# Redesigning a minibinder for a GNAT acetyltransferase

The target is a GNAT family acetyltransferase from Verrucomicrobiota.

Target sequence: MCACSQSSILFETDRLVVRSITQDDVDSIYAVYSAPKAMRWVGDGQPIKYNDCIKWVEVTANNYASRGYGLSALQLSDTGEIIGFCGLVHPNGQHEPEIKYALLERYWGKGYASECVKGMIQYGHKQYGMDSIIATVAAENAASQKVLAKCDMRHRETITEDDNSSTLVFAWSPKTIETSAQCH

Starting binder: QIDFDDDLSDDEYDFLAFAAFRLVMGDFFDEVLRRVKEKMPGRDDDDIEKILLRLYRRYRRFVNHAVPR

This is the structural model for those sequences.
Amino acid sequence: MCACSQSSILFETDRLVVRSITQDDVDSIYAVYSAPKAMRWVGDGQPIKYNDCIKWVEVTANNYASRGYGLSALQLSDTGEIIGFCGLVHPNGQHEPEIKYALLERYWGKGYASECVKGMIQYGHKQYGMDSIIATVAAENAASQKVLAKCDMRHRETITEDDNSSTLVFAWSPKTIETSAQCH
Amino acid sequence: QIDFDDDLSDDEYDFLAFAAFRLVMGDFFDEVLRRVKEKMPGRDDDDIEKILLRLYRRYRRFVNHAVPR
């Protein structure tokens, strides 16, 4: 593709093209992550700043250079519109990859979150041999917990945060589906 | 962002915010902290560490956002 030589496609789903991000994506990142409802699950933090999004793209480029993946843009296959972001990261050098995603509010409730998370898990497993992928989610965020469950992730542990809120850790592995069926 | 009460310049804040994003995205804490201390030799090391950890935890929660609702 011509003008997109700086980004690369990681994978596609039925409705999405998932590609690496560039500095051309900063406005879209800001739109997703500065929305008031996206801030609901952040404690006493300040809203993300536009300049933070510029730095985020720079750090993500380093991730792509060193490991081949990172925060990625979710584009509708039909229109090219960016609807959100999804990616695999390793906070503080964490060995287990951790999946992140966020969508613009107008795209919630349409199955896009499950679609991108399932795709990202399979991409990480098949392309990079990931045999364990985790996600973290606020205990109060029932919608996100349902997304993770639909992607065959299971609650593994609960972390009590400094502000006494609870963060649930969900985990995926290639054999989770087989073993969960055996319990009944 | 106003850094008046924290005594941080805008450039110092931006550098710390960048360091916090590096931690969220996969850099190791000890390596990031060492570089920050080298860049801010006039600052108290314990204060630098506390600010970096606060920013890291804040930004990790942003990046940990699942679909709200």
């Amino acid at each position: 593709m011509c003008a997109c030589s700086q980004s690369s496609i990681l994978f596609e789903t039925d409705r999405l093209v998932v590609r690496s991000i560039t500095q051309d994506d900063v406005d879209s990142i800001y739109a997703v992550y500065s929305a008031p409802k996206a801030m609901r699950w952040v404690g006493d933090g300040q809203p993300i700043k536009y300049n933070d999004c510029i730095k985020w793209v720079e750090v993500t480029a380093n991730n792509y250079a060193s490991r081949g993946y990172g925060l990625s843009a979710l584009q509708l296959s039909d229109t090219g519109e960016i609807i959100g972001f999804c990616g695999l990261v390793h906070p503080n050098g964490q060995h287990e990859p951790e999946i992140k995603y966020a969508l613009l509010e107008r795209y919630w409730g349409k199955g896009y979150a499950s679609e991108c998370v399932k795709g990202m898990i399979q991409y990480g497993h098949k392309q990079y041999g990931m045999d364990s992928i985790i996600a973290t989610v606020a205990a109060e965020n029932a919608a996100s917990q349902k997304v993770l469950a639909k992607c065959d992730m299971r609650h593994r542990e609960t972390i009590t945060e400094d502000d006494n809120s609870s963060t649930l850790v969900f985990a995926w592995s290639p054999k989770t589906i087989e073993t969960s069926a055996q319990c009944h | 962002q106003i850094d008046f009460d924290d005594d941080l310049s805008d450039d110092e804040y931006d550098f710390l915010a960048f360091a916090a994003f590096r931690l969220v995205m996969g850099d190791f804490f000890d390596e990031v902290l060492r570089r920050v201390k080298e860049k801010m030799p006039g600052r108290d090391d314990d204060d630098i560490e506390k600010i970096l950890l606060r920013l890291y935890r804040r930004y990790r929660r942003f990046v940990n956002h699942a679909v709200p609702r």

Every structure and every effect on binding here is computed rather than measured.

1. Would the V24L/R58Y mutant outcompete the starting design, our reference? Plausibly not; they are predicted to be evenly matched. Binder position 24 only grazes the target either way. In helix 3, R58 brushes target D44, whereas tyrosine rests against target V42 to no evident benefit. The reference stays.

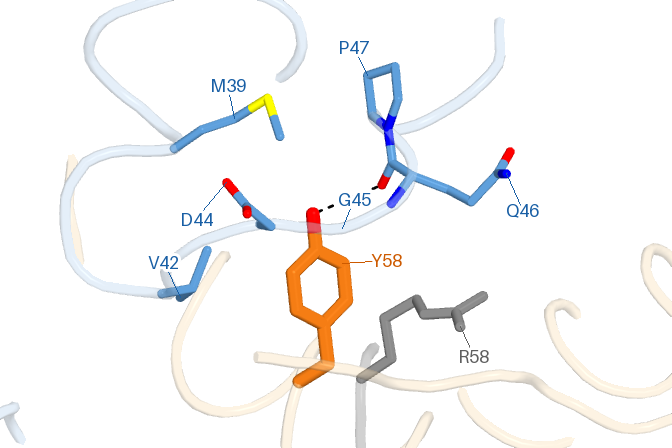
R58Y near target V42 and D44, with the old side chain gray, the new one orange and target residues blue. In every panel, a dashed line is a polar contact in that particular model; the discussion ignores those that don't recur across predictions.

2. Would Y56S/R58L bind less well than the reference? Yes, the prediction is weaker binding. Serine removes the ring that lies against target N92, and leucine removes a positive charge near target D44. Either loss could matter, but the mutant cannot be placed reliably on the target.

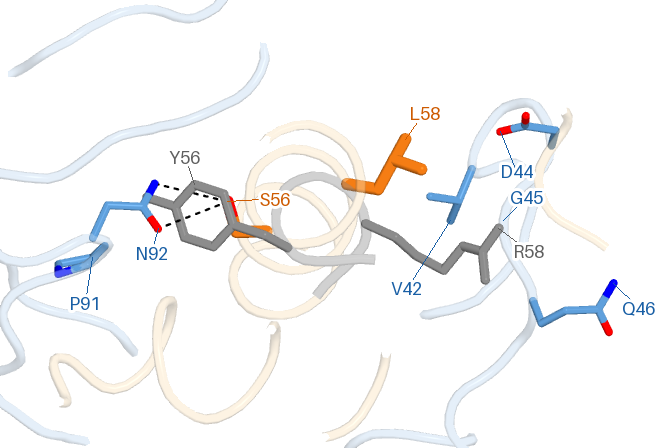
R58L and Y56S with target V42, D44, P91 and N92.

3. Does Q1S/F21R/L23Q/R60Y improve binding? No, it makes predicted binding worse. Arginine puts a charge where F21 meets the hydrophobic target residues I48 and W56, and tyrosine cannot reproduce R60's salt bridge to target E98. Both are plausible costs, though the new pose is uncertain.

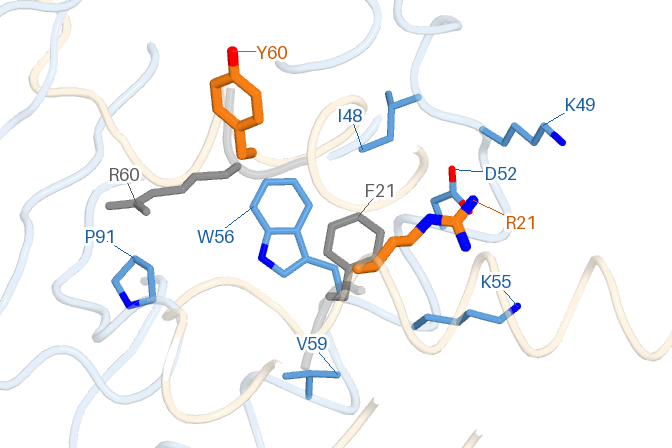
R60Y and F21R laid onto the reference pose, with target I48, W56 and P91.

4. Would ordering Y56L/Y59R give me a better binder? No, expect a worse one. Y56 again gives up its ring beside target N92, while Y59 has no stable target contact to lose. Without a dependable pose, the cause remains open.

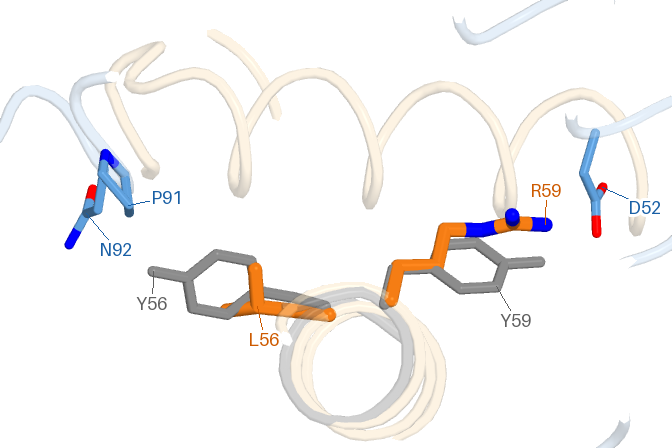
Y59R and Y56L laid onto the reference pose, with target D52, P91 and N92.

5. Would L23F/G26L outcompete the reference? No, it is predicted to lose, and its placement is unclear. In the reference, L23 shares a backbone hydrogen bond with target N92, and G26 skims the same target loop. Glycine allows turns that leucine resists, so the added bulk may distort this region.

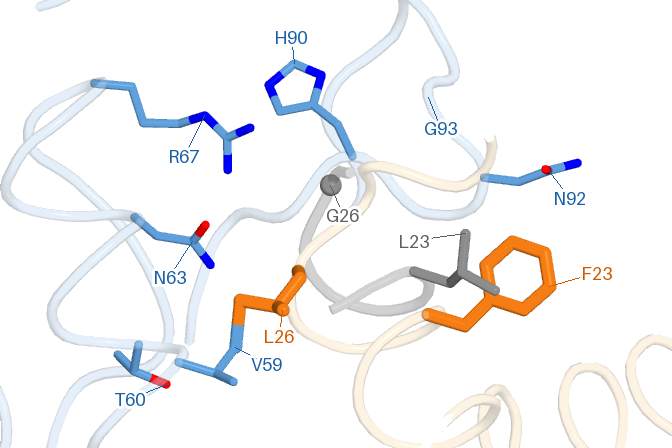
G26L and L23F with target R67, H90, N92 and G93.

6. Would F21K/D27T/R60Y/H65Y bind less well than the reference? Yes, in the prediction, which yields no trustworthy pose. D27 has little contact to lose, but H65 lies against target A38 and W41. As in mutant 3, position 21 turns positive and R60's charge disappears, suggesting a shared cause.

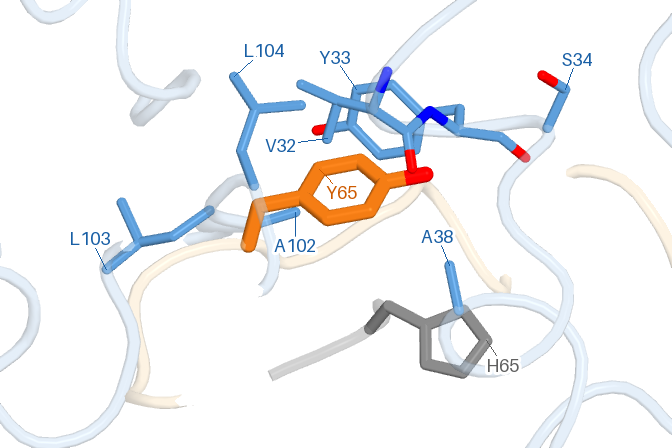
H65Y laid onto the reference pose, with target Y33, A38 and L103.

7. Does M25L/R57I improve binding? Yes, predicted binding improves greatly. In helix 1, L25 keeps methionine's contact with target W56, trades target V89 for V59, and hydrogen-bonds through its backbone to target N63. Position 57 exchanges a salt bridge to target D162 for packing against target E161. Branched leucine may fit the target helix better, though the changes come together. This becomes the reference.

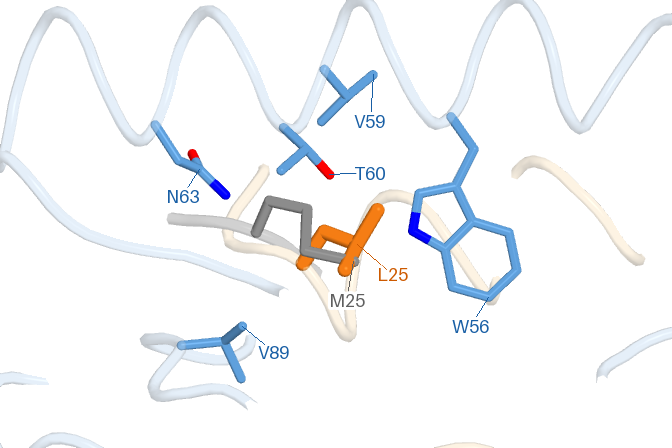
M25L with target W56, V59, N63 and V89.

8. Would ordering D27E/H65G give me a better binder? Yes, a better one is predicted. E27 adds only a light touch on target V59. G65 gives up histidine's packing on target W41 and W108, but binder N64 gains a backbone hydrogen bond with target Y101, and binder A66 meets target A143. Glycine may let the tail settle closer. Both changes carry forward.

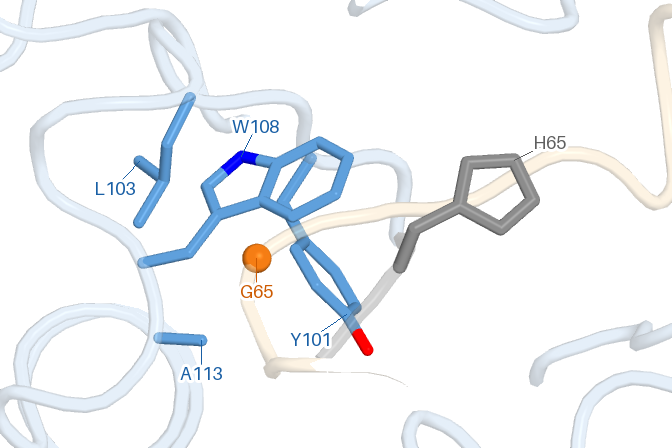
H65G with target Y101, L103 and W108, the old binder laid onto the new pose.

9. Would D10A/Y56R/F62L/V63I outcompete the reference? No, it is predicted to lose badly. D10 is peripheral, but Y56 sits on target P91, F62 on target M39 and W41, and V63 on target Y101 and V137. Reshaping all three may be too disruptive, although no reliable pose shows how.

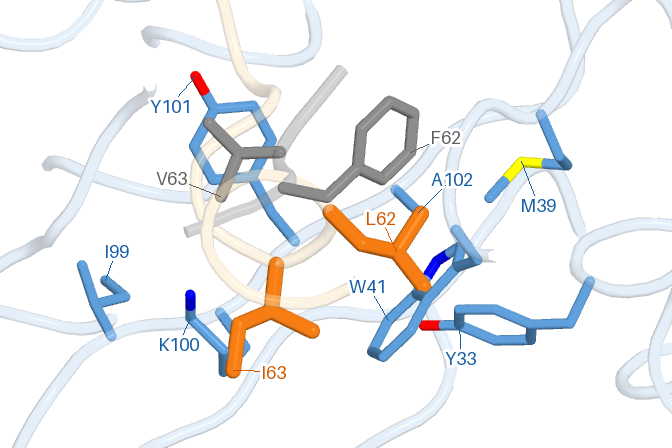
V63I and F62L laid onto the reference pose, with target M39, W41 and Y101.

10. Would V67L/P68L bind less well than the reference? Yes, far less well by prediction. Position 67 stays on target W108, while position 68 leaves it for target A143 and K146. Binder F18 also loses target W56. Proline's rigidity may help hold the tail in a useful shape.

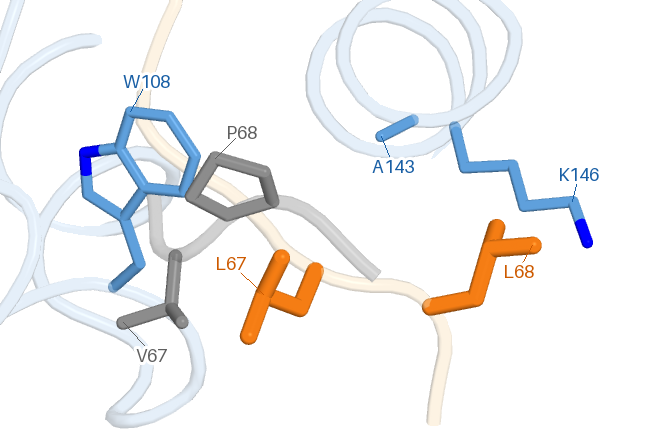
P68L and V67L with target W108, A143 and K146, the old binder laid onto the new pose.

11. Does Y13M/F18L/F21Q/F28L improve binding? Yes, modelled binding improves. Where F21 leans on target I48, Q21 hydrogen-bonds to target D52 and W56, as suits an amide that both donates and accepts. Position 13 shifts from target G45 to Q46, L18 loses target W56, and L28 loosens against target N92 and G93. The new bonds may outweigh the lost packing, but no change is isolated. All four join the reference.

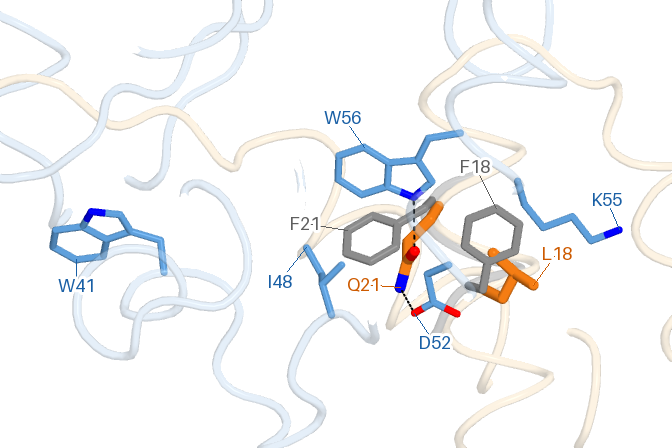
F18L and F21Q with target I48, D52, K55 and W56.

12. Would ordering F62N/V67L give me a better binder? No, expect an equivalent one. F62 nestles against target Y33 and A38; asparagine instead hydrogen-bonds to that alanine's backbone and contacts target V42, perhaps an even trade. L67 keeps target W108 and adds G109. Neither change is kept.

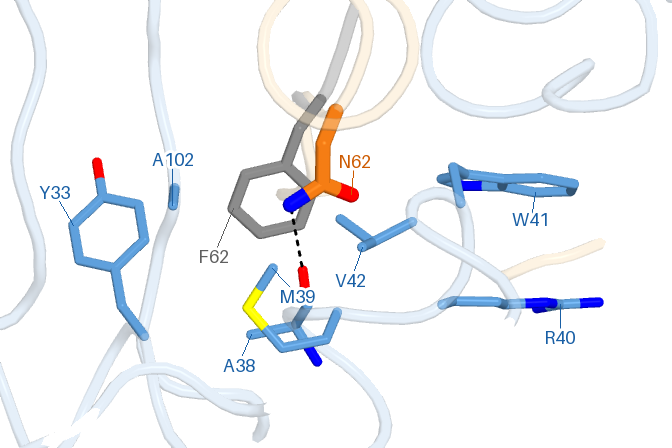
F62N with target Y33, A38 and V42.

13. Would I57R/V67L outcompete the reference? Plausibly not; the predictions are about level, so the reference stands. Position 57 contacts target E161 either way, while L67 moves from target W108 to K146, V147 and K150. Restoring arginine at no net cost hints that M25L drove mutant 7's gain. With V67L tolerated twice, P68L is the likelier culprit in mutant 10.

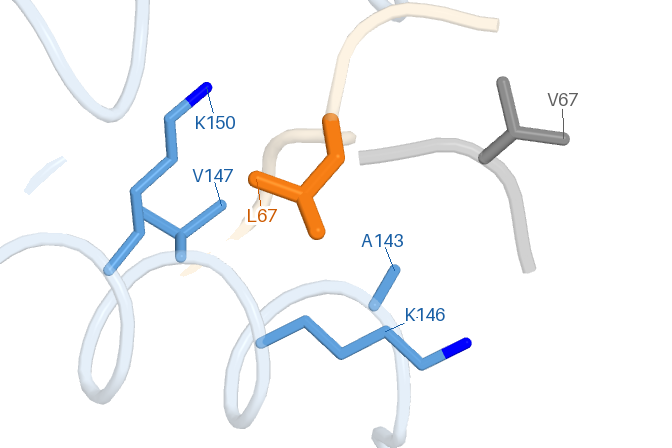
V67L with target K146, V147 and K150, the old binder laid onto the new pose.

14. Would F29L/Y59I bind less well than the reference? No, it is expected to bind about as well. Position 29 retains its backbone hydrogen bond to target N92. Y59 contacts target V42 and I48 and bonds to the backbone of target Q46, whereas isoleucine merely grazes that valine. The contacts do not explain why this costs so little. The reference is unchanged.

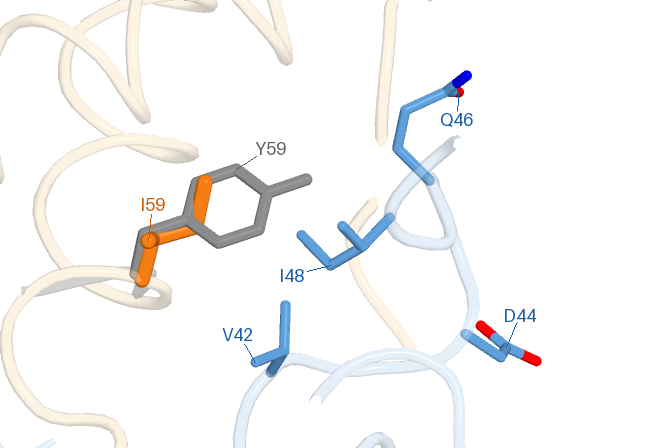
Y59I with target V42, Q46 and I48.

15. Does L25V/E27D improve binding? No, predicted binding becomes much worse. Both side chains shorten: V25 keeps target V59 but loses target W56 and the bond to N63, and D27 falls away from V59. Since mutant 7 fares well with aspartate at 27, valine's shorter reach is the stronger suspect.

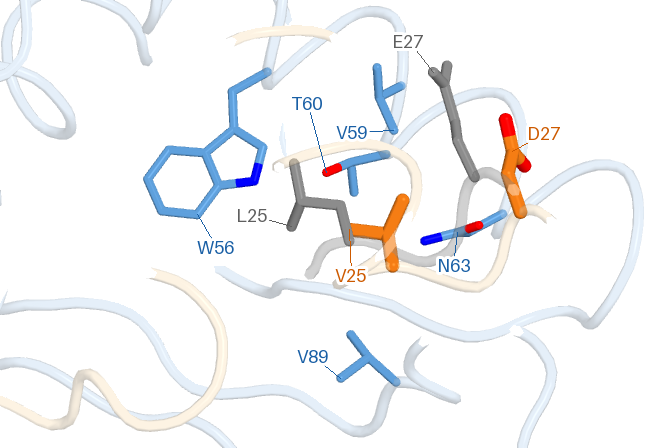
L25V and E27D with target W56, V59 and N63.

16. Would ordering Y56Q/R60N give me a better binder? No, expect a far worse one. Q56 only brushes target P91, where tyrosine packs. N60 hydrogen-bonds to target E98, K100 and T136, but lacks arginine's salt bridge to E98 and bond to target Q94. Neutral hydrogen bonds may not replace that charge pair, though the missing ring could also contribute.

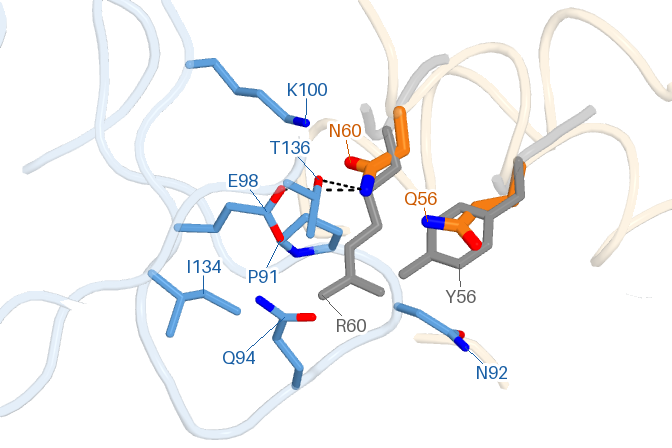
R60N and Y56Q with target P91, Q94, E98 and K100.

The best design overall is mutant 11, predicted to bind far better than the start. It carries Y13M, F18L, F21Q, M25L, D27E, F28L, R57I and H65G.

Final binder: QIDFDDDLSDDEMDFLALAAQRLVLGELFDEVLRRVKEKMPGRDDDDIEKILLRLYIRYRRFVNGAVPR

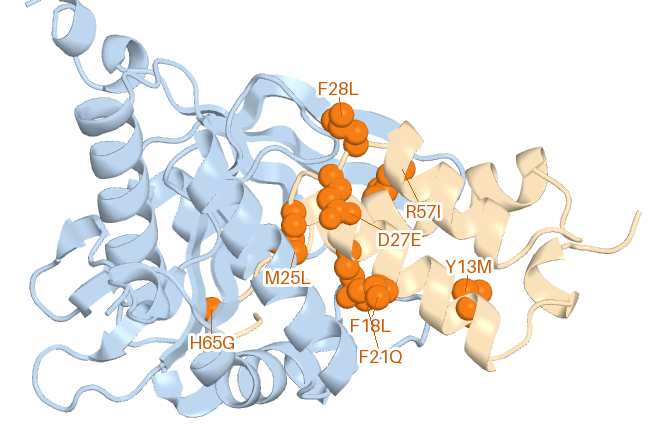
The final complex, target pale blue and binder pale orange, with side chains that differ from the start as orange spheres.

What does this target want? Along binder helix 1, the predictions favor leucine at 25 against target W56 and V59, and a neutral hydrogen-bonding glutamine at 21 facing target D52 and W56. In helix 3, they favor tyrosine at 56 on target P91 and arginine at 60 paired with target E98. In the tail, they favor glycine at 65, beside N64's backbone bonds to target Y101 and L103, and proline at 68 against target W108.

Binder positions 29, 57, 59, 62 and 67 look more forgiving. The predictions argue against a positive charge at 21, a shorter side chain at 25, and replacing Y56, R60 or P68. Every mutant combines changes, so each single-position preference remains an inference.